Nanobody variants against a Segatella copri RelE/ParE family toxin

The binder, a nanobody (VHH), covers a mostly helical surface of a type II toxin-antitoxin system RelE/ParE family toxin from Segatella copri. On this surface, a leucine and a valine from the helices join a tryptophan from a strand to form a hydrophobic patch, with charged and polar side chains alongside.

Target sequence: MEIKITWSTLAKQQLKDIGQYVADNFGERTANKSLERIVKKVNSLYVFPESGSFDKKYSTDSYTVRHLTIHPNVVYYIQFANQITIMAVAHEKQSPQTVSSMITRFIEHHTK

Starting nanobody: QVQLQESGGGLVQPGSSLRLSCAASGFTYDILSLHWVRQAPGKGPEWVSSIFSFGWYTNYATSVKGRFSISRDNPSKTLYLQMNSLRPEDSAVYYCAARVSGGFGVGDDQFDYRGQGTQVTVSS

Structure prediction before any mutation:
């Protein structure tokens, strides 16, 4: 079955915020290139869906949680069968508590 | 094999609107982003706007923000640029361009593919 990738509302907003920050500080073309790096890494999941680092704490027999690092950002995703959802795009310096809150809220709301 | 073909250019008066189209075909890699770039005679290429493959992130050059709108139609694999409130300084050849996941970055602005362009002339 073909891999499908969707983006959570939070992850979309986080990517928009990253783009706006880079555009404001380094210009629109630099923002595009920065976002292209993130999206290119995410799109690699169509071929290598398990390439991210495994997050055992949030994973179960039914789904896996993994993350990809694209310095200075970290992309957290959940995989259920052939479906991948990008849950969050966080900064690498965000606290473990903030990251945990984003992931657990998504899981509680969407995986019942 | 890979083709980007622009259309919809023309001669219009200042203040008019015009919609450009770009048909994309022959791609064997996933497209990351699609772009409009323009070039006026005697000037270098100027990036105008981008839309990412998932369709919900767009970005614009300051000179066109608020007047131009980029969009795409996934079923037809067509990229659009809606240009409103056109000014004489918008006159240029407009190219669509693509960056792909497995690309090597060819073209004037480090894009993997670029079309042949469509002329837009804004003149009274």
């Amino acid at each position: 079955m073909e891999i499908k990738i969707t983006w959570s509302t939070l992850a979309k907003q986080q990517l928009k915020d990253i783009g706006q920050y880079v555009a404001d500080n380094f210009g629109e073309r630099t923002a595009n290139k920065s976002l292209e790096r993130i999206v290119k890494k995410v799109n690699s999941l169509y071929v290598f869906p398990e390439s991210g680092s495994f997050d055992k704490k949030y994973s179960t027999d039914s789904y896996t949680v993994r993350h990809l690092t694209i310095h200075p950002n970290v992309v957290y995703y959940i995989q259920f069968a052939n479906q991948i959802t990008i849950m969050a795009v966080a900064h690498e310096k965000q606290s473990p508590q903030t990251v945990s809150s984003m992931i657990t809220r998504f899981i509680e709301h969407h995986t019942k | 094999q890979v083709q980007l073909q622009e259309s919809g250019g023309g001669l219009v008066q200042p203040g008019s609107s015009l919609r450009l189209s770009c048909a994309a075909s022959g791609f064997t890699y996933d497209i990351l982003s699609l772009h409009w770039v323009r070039q006026a005679p005697g000037k270098g290429p100027e990036w105008v706007s981008s839309i990412f493959s998932f369709g919900w992130y767009t970005n614009y050059a300051t000179s066109v923000k608020g007047r131009f709108s980029i969009s795409r139609d996934n079923p037809s694999k067509t990229l659009y640029l809606q240009m409103n409130s056109l000014r004489p300084e918008d006159s240029a050849v407009y190219y669509c361009a693509a960056r792909v996941s497995g690309g090597f970055g060819v073209g004037d602005d480090q894009f993997d593919y670029r079309g042949q362009g469509t002329q837009v002339t804004v003149s009274s």

Residues are numbered sequentially along each chain, not by an antibody scheme. Each effect reflects how a predictive model rates the interface, so structures and outcomes alike are computed rather than measured. Every step makes one or more replacements in the reference, the best design so far, and is compared with it.

Step 1. Y57H+Q110Y changes two loops of the starting nanobody. Y57 in CDR2 rests against target K16 and L35, while Q110 in CDR3 only grazes target K33. The variant is a far poorer predicted binder. It has no reliable modelled pose, so its contacts are unknown. A smaller, more polar ring at 57 may cover the target less well, but the two replacements cannot be judged separately.

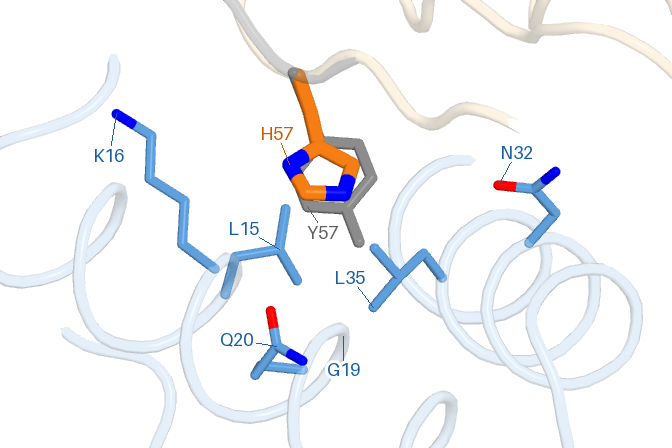
Y57H laid onto the reference pose near target K16, G19 and L35, with the old side chain in gray, the new one in orange and target residues in blue. Dashes in these pictures mark polar contacts in a single prediction; the discussion ignores those that don't recur across predictions.

Step 2. S101Y puts a large aromatic ring in place of a CDR3 serine that lightly brushes target K40. This is expected to reduce affinity sharply. The nanobody can no longer be placed with confidence, possibly because there is too little room for tyrosine between loop and helix.

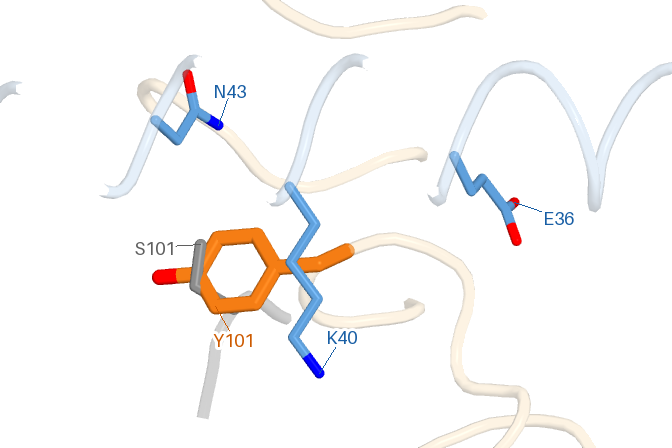
S101Y overlaid on the reference pose, with target E36, K40 and N43.

Step 3. S50N+F52W enlarges two CDR2 residues. S50 hydrogen-bonds to target N32, and F52 lies against target N32, L35, E36 and V39. The result is a poorer predicted binder, with an uncertain pose. Crowding against the helix is a plausible cause, and either replacement could be responsible.

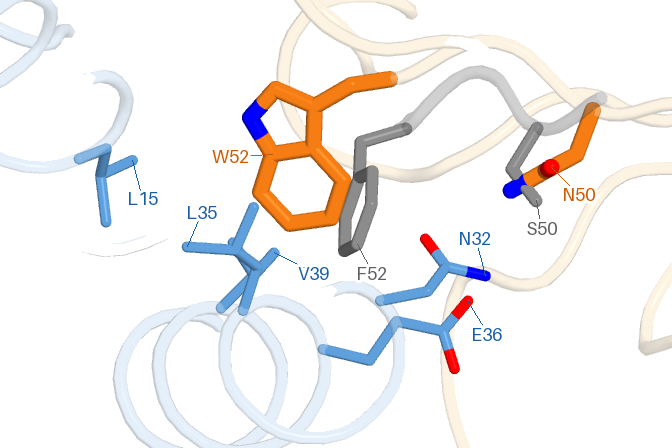
S50N+F52W beside target N32, L35, E36 and V39.

Step 4. W56F trims the CDR2 tryptophan that spans target W7, K12, L15 and K16. The replacement is expected to reduce affinity. No dependable pose emerges, but phenylalanine probably cannot cover as much of this broad patch as the two fused rings of tryptophan do.

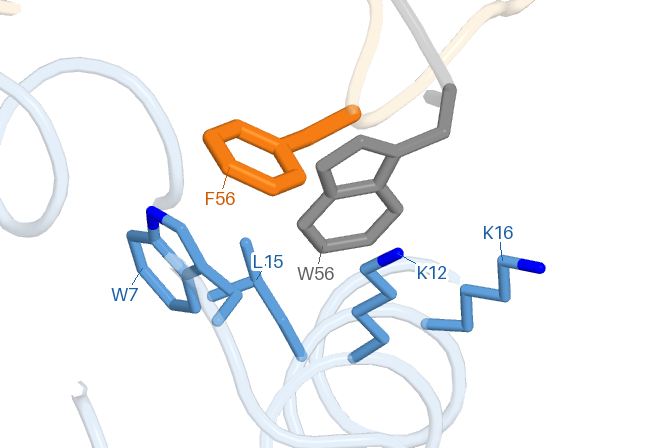
W56F laid onto the reference pose, among target W7, K12, L15 and K16.

Step 5. S50Y+F52Y places tyrosines at both the serine that bonds to target N32 and the phenylalanine that contacts target N32, L35, E36 and V39. This pair makes a much poorer predicted binder, whose placement is unresolved. As in step 3, both side chains grow, which suggests that space is limited at one or both positions.

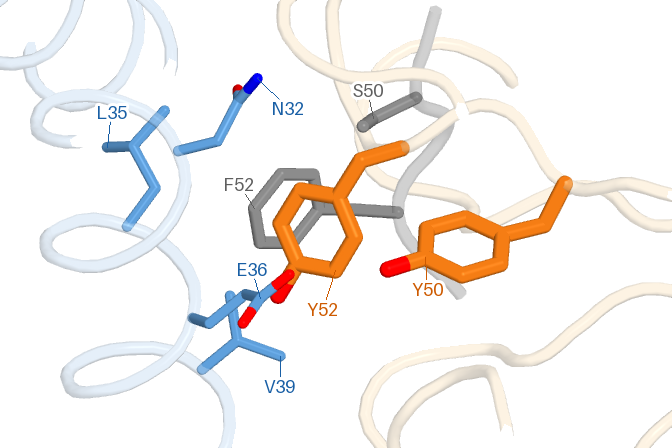
S50Y+F52Y with target N32, L35, E36 and V39.

Step 6. F54E swaps a CDR2 ring that touches target W7 and V39 for an acidic side chain. Affinity is expected to fall, and the complex is too uncertain to read contacts from. A carboxylate likely suits these nonpolar neighbours badly, since it would shed water without gaining a countercharge.

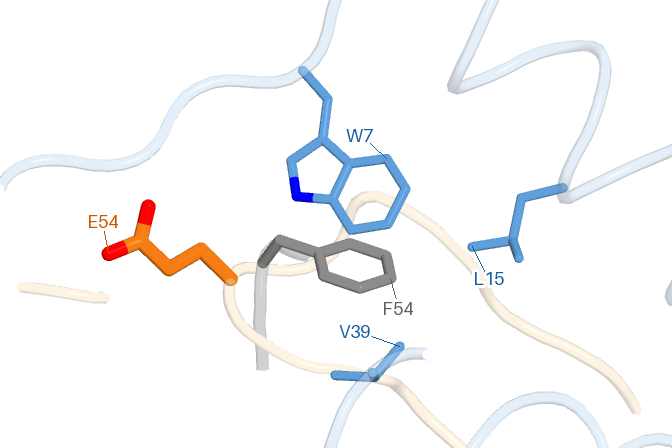
F54E superimposed on the reference pose, near target W7, L15 and V39.

Step 7. Y57A cuts the tyrosine that leans on target K16 and L35 back to a methyl group. The variant is a far poorer predicted binder and has no trustworthy pose. Because this replacement comes alone, it shows that the prediction depends on the Y57 side chain, probably for the way it covers the leucine and the lysine's hydrocarbon stem.

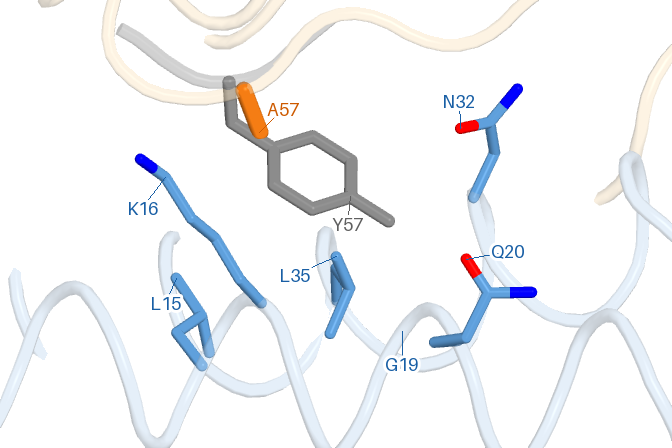
Y57A laid onto the reference pose, with target K16, G19, L35 and their neighbours.

Step 8. R99Y replaces the CDR3 arginine that lies along target E36 and forms a salt bridge with it. A large reduction in affinity is expected. The pose is undetermined, but loss of the charge pair is a likely cause, and a rigid ring may also fit badly where a flexible chain sat.

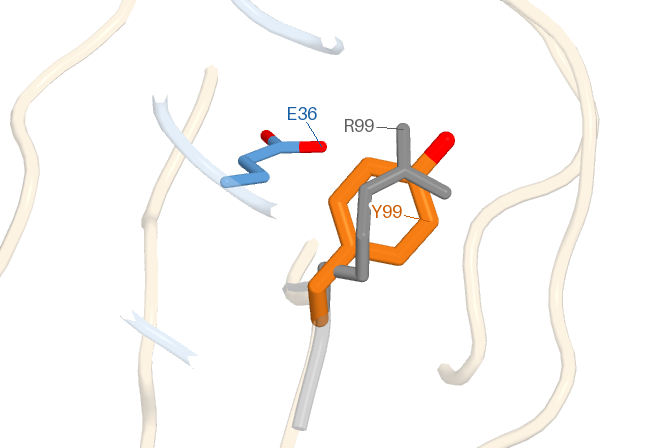
R99Y overlaid on the reference pose beside target E36.

Step 9. R99H gives the same position, the salt-bridge partner of target E36, an imidazole ring. It too is a poorer predicted binder without a settled pose, though the drop is smaller than with tyrosine. Histidine is shorter than arginine and mostly neutral, so it presumably cannot maintain the bridge. The starting design is still the reference.

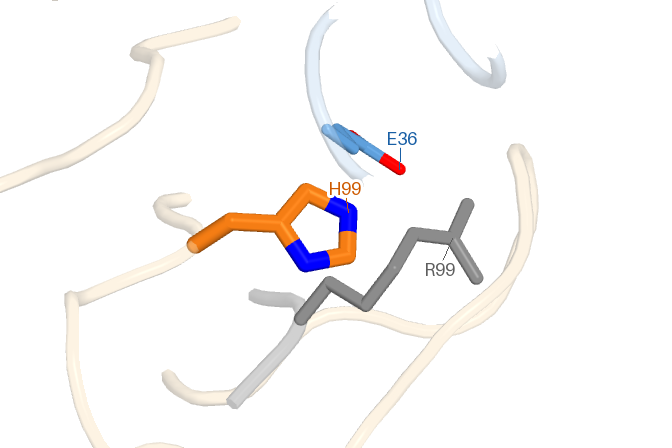
R99H next to target E36.

Step 10. F52L exchanges the CDR2 ring that meets target N32, L35, E36 and V39 for a smaller aliphatic side chain. The variant is a far better predicted binder and becomes the reference. L52 touches target L35 and V39. Elsewhere, binder L32 gains contact with target E36, binder Y57 with target G19 and binder N59 with target E28, while binder H35 loses its hydrogen bond to target E36. Leucine may keep the hydrophobic contact while letting the surrounding loops settle more closely onto the helices.

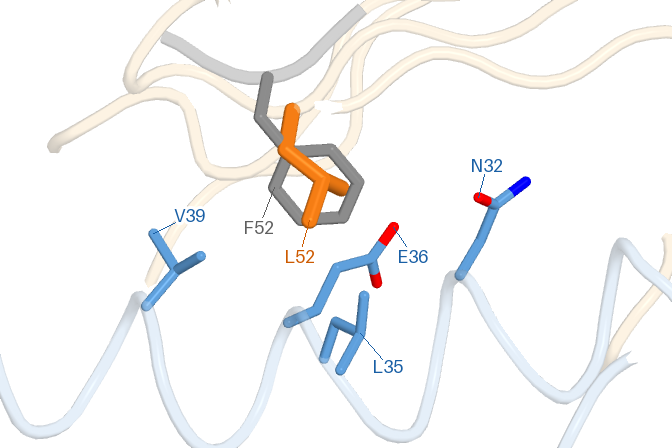
F52L facing target N32, L35, E36 and V39.

Step 11. F104S+Q110D alters two CDR3 residues, neither of which is in consistent contact with the target in the reference. Together they are expected to enhance affinity, and both are carried forward. The new side chains also lack stable contacts at this step, so the interface does not explain the gain, and neither replacement can be credited alone.

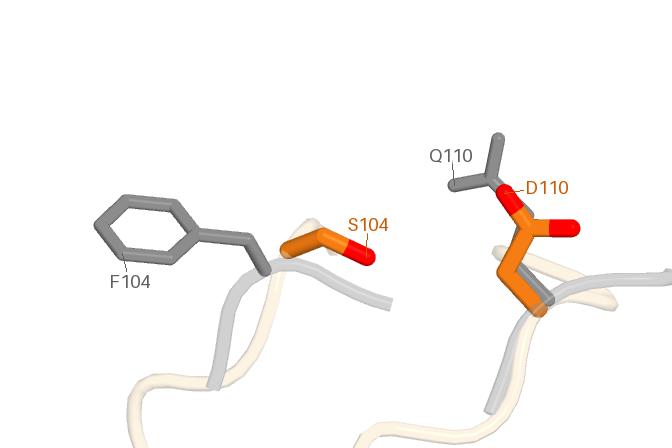
F104S+Q110D, with no target residue near enough to be drawn.

Step 12. L52F restores phenylalanine where the reference has a leucine resting on target L35. This yields a much poorer predicted binder. The ring again reaches target N32, L35, E36 and V39, but binder N59 no longer packs against target E28, nor binder R99 against target K33. The result mirrors step 10 and suggests that the bulkier residue makes its own contacts at the expense of the wider fit.

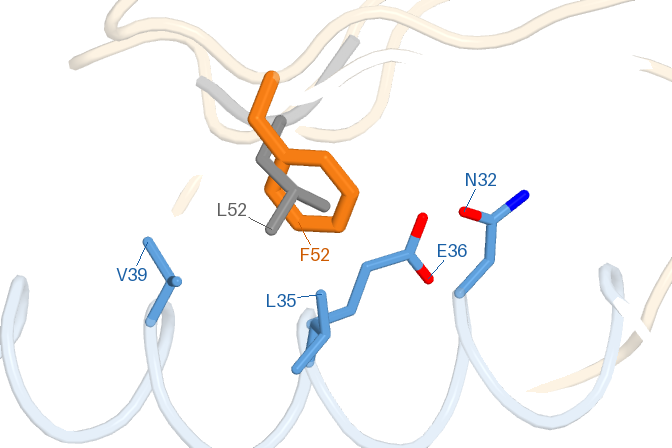
L52F alongside target N32, L35, E36 and V39.

Step 13. F54I puts a branched aliphatic residue in place of the ring that now contacts target W7, V39 and V42. The replacement is expected to enhance affinity and joins the reference. I54 keeps target W7 and V39 and gives up V42. Read together with F54E, this suggests that the site needs a nonpolar side chain, and that a compact one fits more easily than a ring.

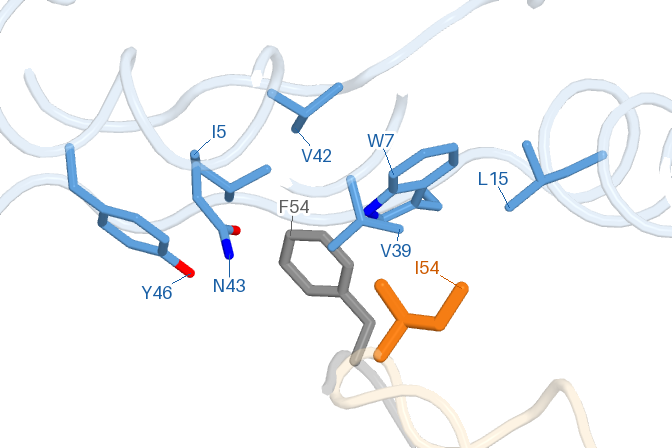
F54I with target W7, V39, V42 and surrounding residues.

Step 14. L52I changes only the branching of the leucine, which in this reference touches target L35 and E36. The isomer is a poorer predicted binder. I52 contacts target N32 and L35, and binder Y57 gains a hydrogen bond to the backbone of target G19. Since size and hydrophobicity hardly change, shape is the likely issue: a branch closer to the backbone may sit less comfortably against the helix.

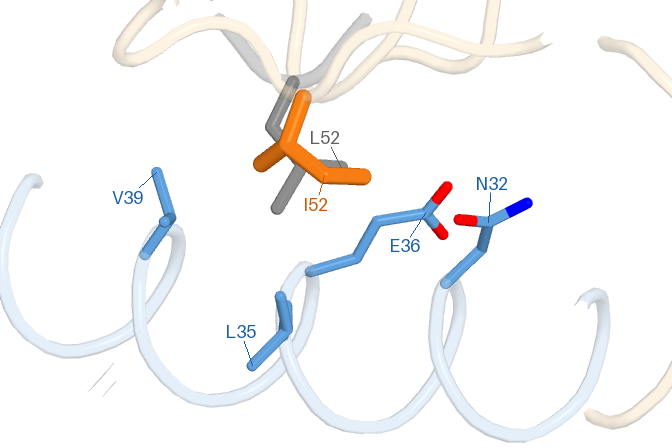
L52I near target N32, L35, E36 and V39.

Step 15. L52Q substitutes a polar amide for the same leucine, next to target L35 and E36. It is expected to reduce affinity greatly. Q52 still touches target L35 and adds a hydrogen bond to target N32. That bond apparently does not repay the cost of burying a polar group where a hydrocarbon sat.

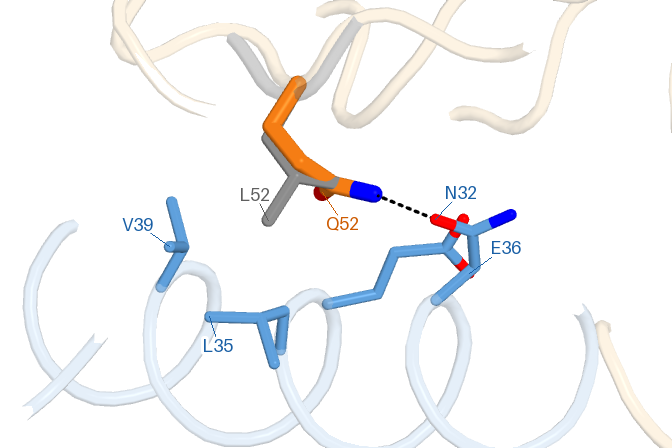
L52Q shown with target N32, L35, E36 and V39.

Step 16. Y57L makes an aliphatic residue of the tyrosine that covers target K16, G19 and L35. The variant is a far poorer predicted binder. L57 touches target L15, K16 and L35 but misses G19. Binder W47 also loses contact with target R29, and binder N59 loses its hydrogen bonds to the side chain and backbone of target E28. In line with steps 1 and 7, the long, flat tyrosine may help seat this whole side of the nanobody.

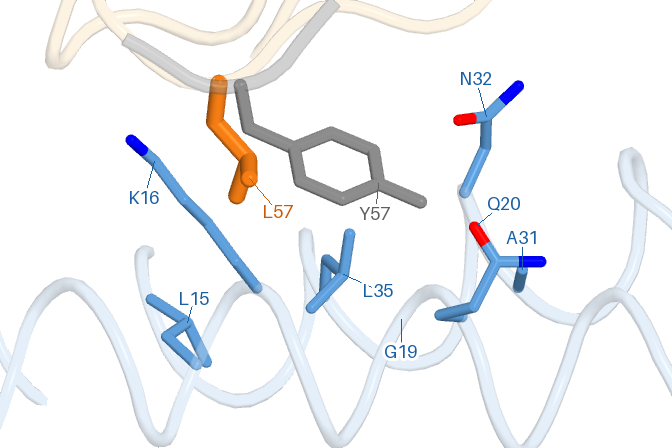
Y57L among target residues including L15, K16, G19 and L35.

Step 17. L32V shortens the CDR1 leucine that lies against target E36 and K40. Affinity is expected to be reduced. V32 keeps both partners and adds target V39, and binder D109 forms a salt bridge with target R29, so the contacts offer no clear reason for the decline.

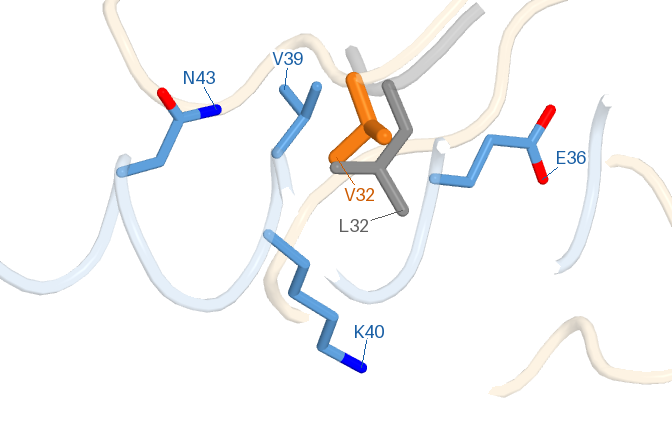
Binder L32V beside target E36, V39, K40 and N43.

Step 18. S101G removes the side chain of the CDR3 serine, which by now rests on target K40 and makes a backbone hydrogen bond with it. Predicted affinity is essentially unchanged, and the reference keeps serine. G101 retains the hydrogen bond but not the packing, while binder L32 picks up target V39. Together with S101Y, this suggests that the position works mainly through the backbone and suits a small residue.

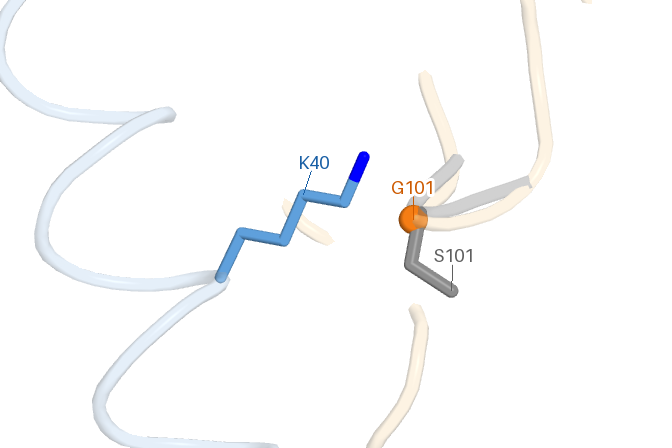
S101G next to target K40.

The best design overall is the reference set in step 13, which carries F52L+F54I+F104S+Q110D. It is a far better predicted binder than the start, and its interface is modelled with confidence.

Final nanobody: QVQLQESGGGLVQPGSSLRLSCAASGFTYDILSLHWVRQAPGKGPEWVSSILSIGWYTNYATSVKGRFSISRDNPSKTLYLQMNSLRPEDSAVYYCAARVSGGSGVGDDDFDYRGQGTQVTVSS

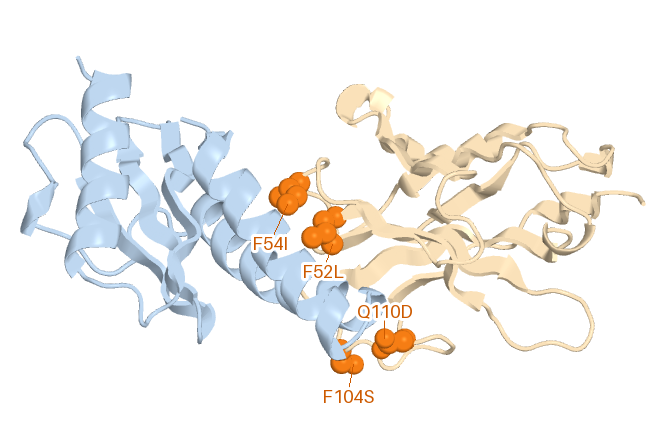
The whole final complex, with the target in pale blue, the binder in pale orange and the side chains that differ from the start as orange spheres.

Against this target, the predictions favor a CDR2 that covers the hydrophobic patch with compact aliphatic residues at 52 and 54 and large aromatic ones at 56 and 57. At 52, against target L35 and E36, leucine outranks phenylalanine, isoleucine and glutamine. Isoleucine is preferred at 54, against target W7 and V39. Tryptophan at 56 spans target W7, K12, L15 and K16, and tyrosine at 57 covers target K16, G19 and L35.

Around that core, the predictions favor arginine at 99 to pair with target E36, leucine over valine at binder position 32, and a small residue at 101 beside target K40. The final model also has hydrogen bonds from binder S33 to target E36, binder S50 to target N32, and binder N59 to target E28 and N32, with framework W47 resting on target E28 and R29. Salt bridges join binder K65 to target E28 and binder D110 to target K33, although no step isolates any of these supporting residues.

The predictions disfavor enlarging 50 and 52 together, a polar side chain at 52, an acid at 54, smaller residues at 56 or 57, loss of the arginine at 99 and a bulky ring at 101. They appear to reward side chains that let the whole interface fit, since an added contact or hydrogen bond can still accompany a poorer predicted binder.